User: How can an antibody grip a site that mixes a loop of glycine, serine and cysteine with exposed strand backbone and a helix bearing aromatic and basic side chains? The target is a (2Fe-2S) ferredoxin domain-containing protein from Eubacteriales.

Target sequence: MIIYVCIGSSCHQRSSYHVMKELKSLIGQNGLEGKVSLHPAFCLGGCGDGVTIKINEEIISGVGMGNVADLFKARVLKTCL

Starting antibody Fv: VH: EVKLVESEGGLVQPGSSMKFSCTASGFTFSKYEMAWVRQVPGKGLEWVANINRDGSGTDYLDSLKSRFIISRDNAKNILYLQMSSLKSEDTATYYCARGSHTAGYGYWGQGTTLTVSS VL: DIVMTQSQKFMSTSVGDRVSVTCKASQNVLIFVAWYQQKPGQSPKALIYSNSIRASGVPDRFTGSGSGTDFTLTINNVQSEDLAYFCQQVLLLPFTFGGGTKLEIK

This is the structural model for those sequences.
Amino acid sequence: MIIYVCIGSSCHQRSSYHVMKELKSLIGQNGLEGKVSLHPAFCLGGCGDGVTIKINEEIISGVGMGNVADLFKARVLKTCL
Amino acid sequence: EVKLVESEGGLVQPGSSMKFSCTASGFTFSKYEMAWVRQVPGKGLEWVANINRDGSGTDYLDSLKSRFIISRDNAKNILYLQMSSLKSEDTATYYCARGSHTAGYGYWGQGTTLTVSS
Amino acid sequence: DIVMTQSQKFMSTSVGDRVSVTCKASQNVLIFVAWYQQKPGQSPKALIYSNSIRASGVPDRFTGSGSGTDFTLTINNVQSEDLAYFCQQVLLLPFTFGGGTKLEIK
């Protein structure tokens, strides 16, 4: 599974940094380093209220520290576990 | 074939304005984040600005934000850099660059040289 | 700003050698490092994205490794051209470059 985190313009650059760190922490806490990889991306689209990520082919906008853990549970843990 | 061609550079005096264009071909221009990156002679590369694919979002090197404007015309496949209040430290070769989907800059123009000298 | 340091400005080598070009970030950049090659008088060319993903058309003699703050571009079978190599972090604005490492072919 590959998770892309948008770092392009309009993706709230400093919030992207915090979302990436949290996703990396969640991957580690769940022993998923061999199954889930985290990459930066341009060109995901979406001007929005938060960070845009791509999990497999699903693009998810409005990601932040308030919802990233729930998204990880719903989209990553259910798929990988 | 992906091709990026910057407009002709020049020699200008401090305080002048200048606008570079970059004409894109060989790809769907409106699907890509674009950037300007500059290189001071004999020194490393410095990222200047990014623009998202529809032009609605831009980011700049903080020291340039008040003087430089990145823009794009997706109908004409042209990226622009408008530079005002030019200083001698703006002397560099300026590259038009295409952002890759996995972030980084995969394709670069040939570069265009700006010299700011009194 | 995140400072990317390439401590070796010049490295002497010979055709066919294996060379390691290093890059150190002033803070954790995860795997968000790109590598570029530049020939004299030419524009940069992308080699590596996300620390380890080769750009299209880049041969497997170029490999990226490391994470966090310490990154290495390994070049096997060095060719006969004078080339410069730059790292870039693409995690946090501004997307800073290393100062570059020039290979000098003996």

Advisor: Such a site calls for hydrogen bonds and nonpolar packing side by side. The heavy chain meets the target's loops around S9 and F42, while the light chain covers the helical face around Y17 and the strand at H39. Numbering is sequential along each chain. All structures and outcomes here are computer predictions, with binding judged by a model's score for the interface.

User: Each trial edits the parent, the best design so far. What does heavy-chain G104V do in CDR-H3?

Advisor: It scores level with the parent and is not kept. Valine, like glycine, only grazes the target's F42, so the added bulk seems to find little use.

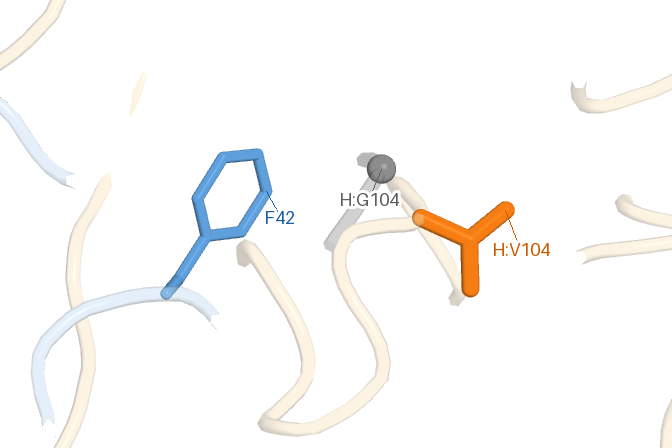
Heavy-chain G104V near the target's F42, with the old side chain gray, the new one orange and target residues blue. Dashes in these pictures mark polar contacts in a single prediction; only those that persist from model to model count as bonds in the text.

User: What about heavy-chain E33M in CDR-H1 with A103W in CDR-H3?

Advisor: The pair is far less likely to bind, by the model, which cannot place it reliably. In the parent, E33 hydrogen-bonds to the target's S9 backbone, and A103 nestles against I7, P40, A41 and F42. Methionine gives up the carboxylate and tryptophan may be too large, but their effects cannot be separated.

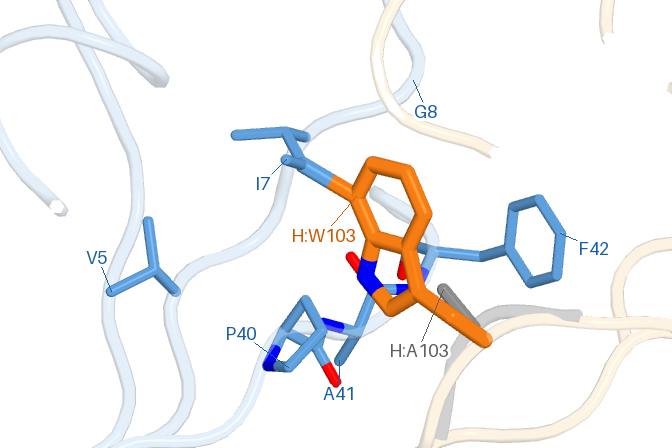
Heavy-chain A103W with the target's I7, P40, A41 and F42.

User: And heavy-chain Y105E in CDR-H3 with light-chain L93F in CDR-L3?

Advisor: This scores far below the parent, with an uncertain pose. Y105 normally rests on the target's F42, and L93 lies against Q13, hydrogen-bonding to it through the backbone. Replacing an aromatic partner with a charge could be costly, as could reshaping the leucine.

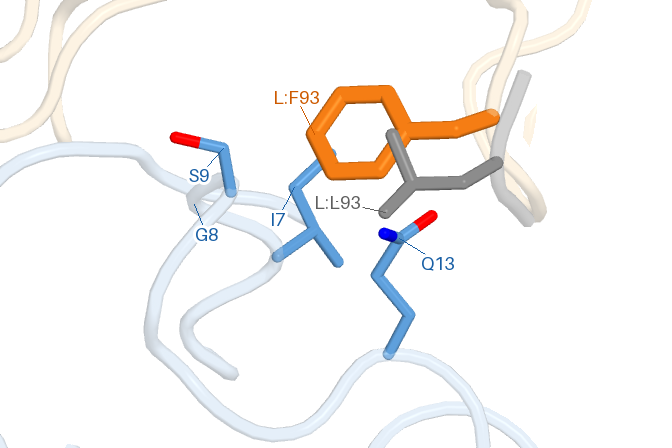
Light-chain L93F with the target's I7, S9 and Q13.

User: How do light-chain F32K in CDR-L1 and L93E fare?

Advisor: They are predicted to impair binding severely, and no dependable pose emerges. The parent's F32 covers the target's M20, L38, H39 and P40, a largely nonpolar patch that probably suits lysine poorly. L93 changes too, so the blame is unassigned.

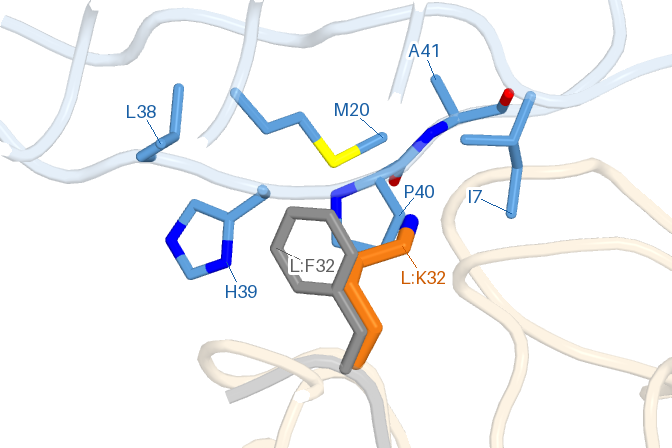
Light-chain F32K, laid onto the parent's pose, with the target's M20, L38, H39 and P40.

User: Take heavy-chain G57T in CDR-H2 with light-chain I31V in CDR-L1.

Advisor: The variant is inferior by the score, and its placement is unclear. In the parent, G57 only brushes the target's S9 and S10, and I31 only brushes L38 and H39. Such faint contacts do not explain the loss.

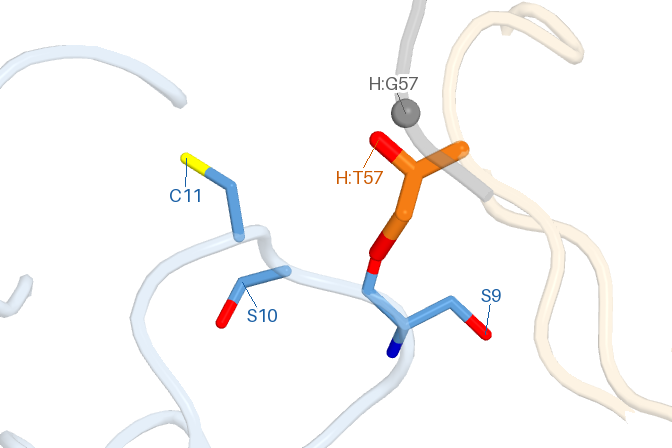
Heavy-chain G57T with the target's S9, S10 and C11.

User: What of heavy-chain G57E with light-chain S50M in CDR-L2?

Advisor: Predicted binding is greatly impaired, and the pose is unresolved. S50 hydrogen-bonds to the target's H39 in the parent. Methionine is bulkier and lacks the hydroxyl, though losing the glycine may also matter.

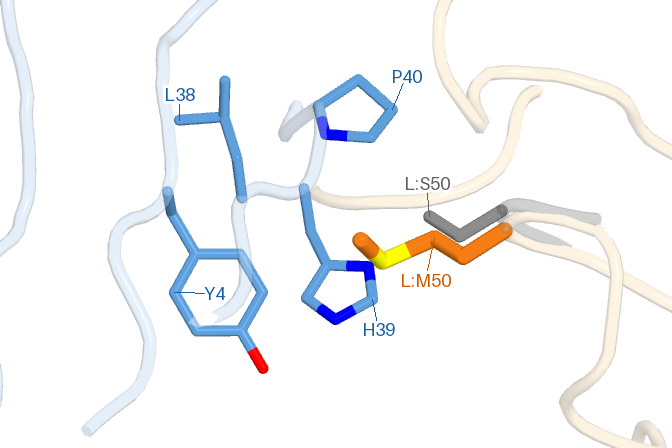
Light-chain S50M, laid onto the parent's pose, with the target's Y4, L38, H39 and P40.

User: And the neighbouring heavy-chain edits G57H and T58L?

Advisor: They score below the parent, without a trustworthy pose. Both original residues merely skim the target near S9. Glycine may allow a loop shape that other residues disfavor, but no trial isolates it.

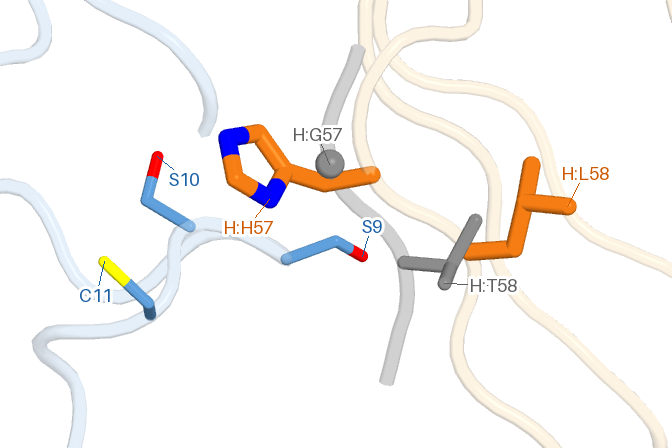
Heavy-chain G57H and T58L with the target's S9, S10 and C11.

User: What happens with light-chain L91S in CDR-L3?

Advisor: It is far more likely to bind, by the model, and becomes the parent. Serine keeps leucine's packing on the target's Y17 and adds a backbone hydrogen bond to Q13. Light-chain N28 gains a backbone hydrogen bond to Y17 and L30 reaches K21, while heavy-chain Y32 leaves C43. The smaller side chain may let the light chain settle better against the helix.

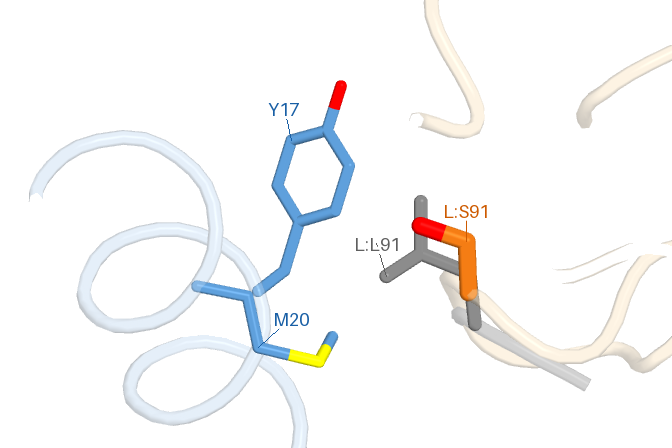
Light-chain L91S with the target's Y17 and M20.

User: On that parent, how about heavy-chain G57Q with light-chain L93H?

Advisor: The pair is far inferior by the score and cannot be positioned with confidence. In this parent, the G57 backbone hydrogen-bonds to the target's S10, and L93 still holds Q13. Both positions have fared poorly before, always alongside another edit, so either could be responsible.

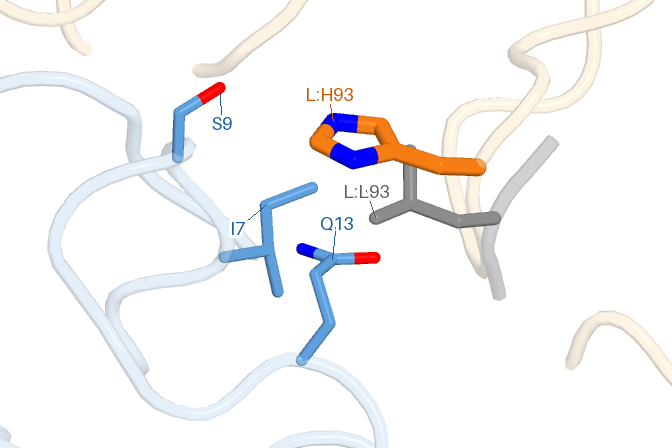
Light-chain L93H with the target's I7, S9 and Q13.

User: What about heavy-chain H101G in CDR-H3 with light-chain L92Y in CDR-L3?

Advisor: Together they are predicted to impair binding. Tyrosine keeps leucine's packing on the target's R14 and Y17 and adds a hydrogen bond to R14. Glycine, however, loses histidine's contact with Y4 and its backbone pairing with F42, and CDR-H2 loses bonds to S9 and S10. A more flexible CDR-H3 may be the cost, though the tyrosine is not cleared.

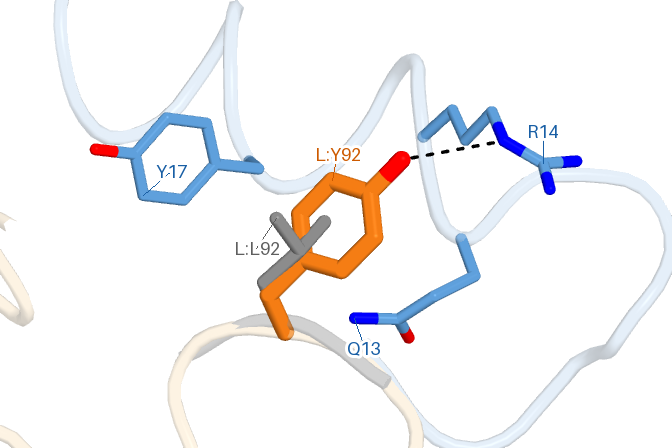
Light-chain L92Y with the target's Q13, R14 and Y17.

User: And heavy-chain H101D with light-chain V29D in CDR-L1?

Advisor: This variant scores above the parent and replaces it. D101 loses the target's Y4 but keeps the backbone pairing with F42. Where valine had no steady contact, D29 forms a salt bridge with K21 and a backbone hydrogen bond to Y17. Light-chain Q27 and L30 also bond to Y17, while CDR-H2 gives up some bonds to S9 and S10. The charge pairing is a plausible source of the gain, but neither edit appears alone.

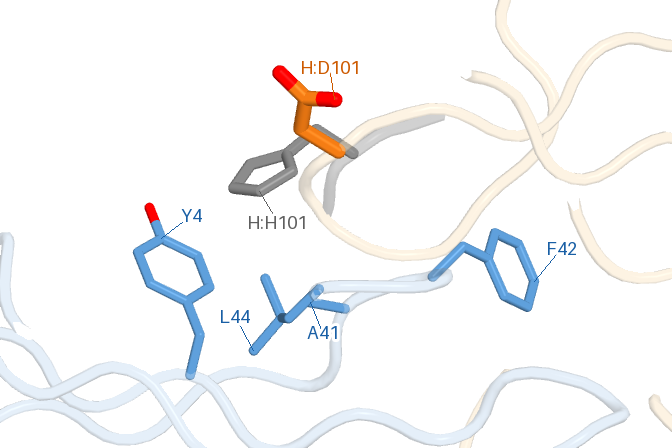
Heavy-chain H101D with the target's Y4, A41, F42 and L44.

User: From there, what do heavy-chain D59S in CDR-H2 and D101Y do?

Advisor: The score is essentially unchanged, so the parent stays. S59 keeps the hydrogen bond to the target's S9 but loses the packing. Y101 retains the F42 backbone pairing, touches Y4 and L44, and hydrogen-bonds to K54. The extra contacts bring no net benefit, unless the other edit masks one.

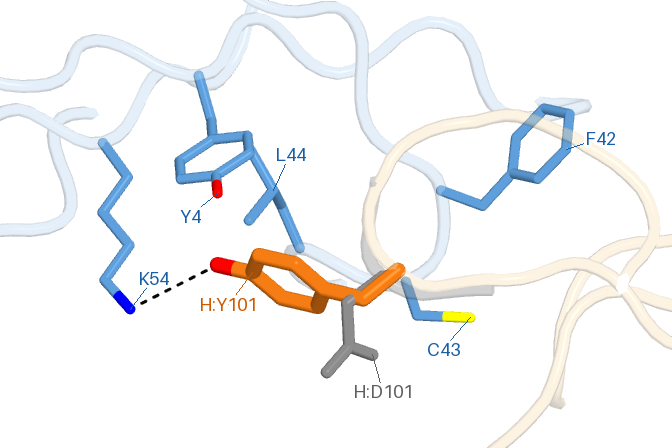
Heavy-chain D101Y with the target's Y4, F42, L44 and K54.

User: How does heavy-chain G104S fare with light-chain I53V in CDR-L2?

Advisor: It is less likely to bind, by the model. The shorter V53 largely slips off the target's H39, and S104, like glycine, hardly meets F42. The F42 backbone pairing shifts from heavy-chain D101 to S100, and A103 loses I7 and its bond to P40. Either the shifted loop or the thinner packing could explain the drop.

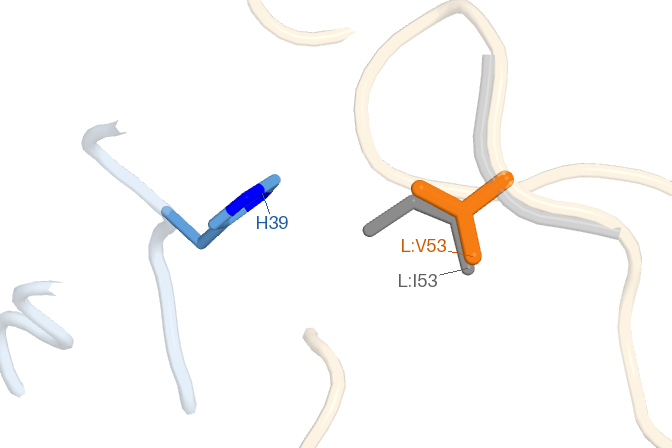
Light-chain I53V with the target's H39.

User: What about heavy-chain E33F alone?

Advisor: It is inferior by the score. Phenylalanine keeps the packing on the target's G8 and F42 and adds C43, but forfeits glutamate's hydrogen bonds to the S9 backbone and side chain. Heavy-chain N52 also releases S10, which T58 and D59 take up. A polar partner for S9 seems worth more than extra packing, consistent with the trial containing E33M.

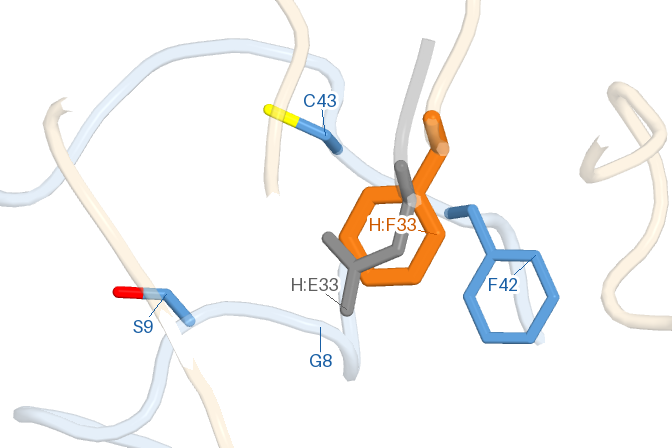
Heavy-chain E33F with the target's G8, S9, F42 and C43.

User: And heavy-chain N52D in CDR-H2 with light-chain D29E?

Advisor: They leave predicted binding about the same and are not kept. D52 lies against the target's S9 and S10 but loses asparagine's hydrogen bond to S10. E29 preserves the K21 salt bridge and a hydrogen bond to Y17, suggesting that either acid can serve here.

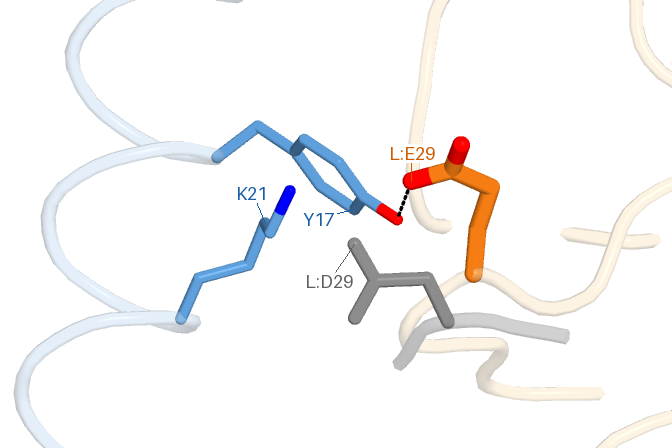
Light-chain D29E with the target's Y17 and K21.

User: Which design is best overall, and what does this target want?

Advisor: The best carries light-chain L91S and V29D with heavy-chain H101D. It scores far above the start, and its interface is confidently modelled.

Its sequences: VH: EVKLVESEGGLVQPGSSMKFSCTASGFTFSKYEMAWVRQVPGKGLEWVANINRDGSGTDYLDSLKSRFIISRDNAKNILYLQMSSLKSEDTATYYCARGSDTAGYGYWGQGTTLTVSS VL: DIVMTQSQKFMSTSVGDRVSVTCKASQNDLIFVAWYQQKPGQSPKALIYSNSIRASGVPDRFTGSGSGTDFTLTINNVQSEDLAYFCQQVSLLPFTFGGGTKLEIK

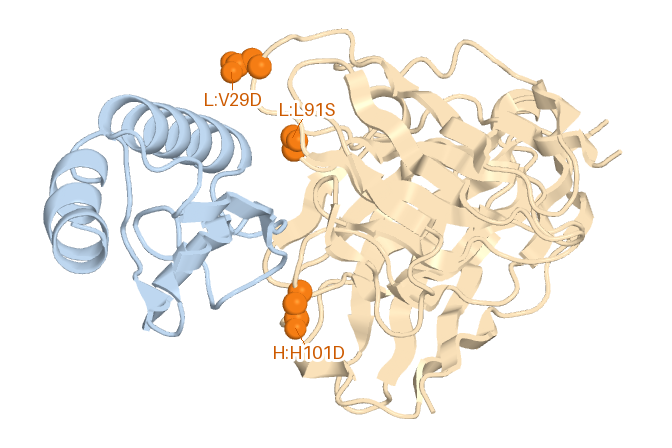
The whole final complex, with the target pale blue, the binder pale orange and side chains that differ from the start as orange spheres.

Along the target's helix, the predictions favor a small serine at light-chain 91, the clearest single gain, and probably an acid at light-chain 29 facing K21. At the target's S9, they favor hydrogen-bonding side chains, with glutamate at heavy-chain 33 and aspartate or serine at 59.

Around the target's P40 and F42, they favor intact backbone pairing from heavy-chain 101 and 103, with histidine, aspartate or tyrosine at 101 and compact alanine at 103. Nonpolar packing comes from heavy-chain Y105 and light-chain F32, I53 and L93, while light-chain S50 bonds to H39.

They argue against trading heavy-chain E33 for a hydrophobe. On the weaker evidence of paired edits, they also discourage replacing heavy-chain G57 or light-chain L93, enlarging heavy-chain A103 or light-chain S50, and putting charges in place of the aromatics that cover the target's nonpolar patches.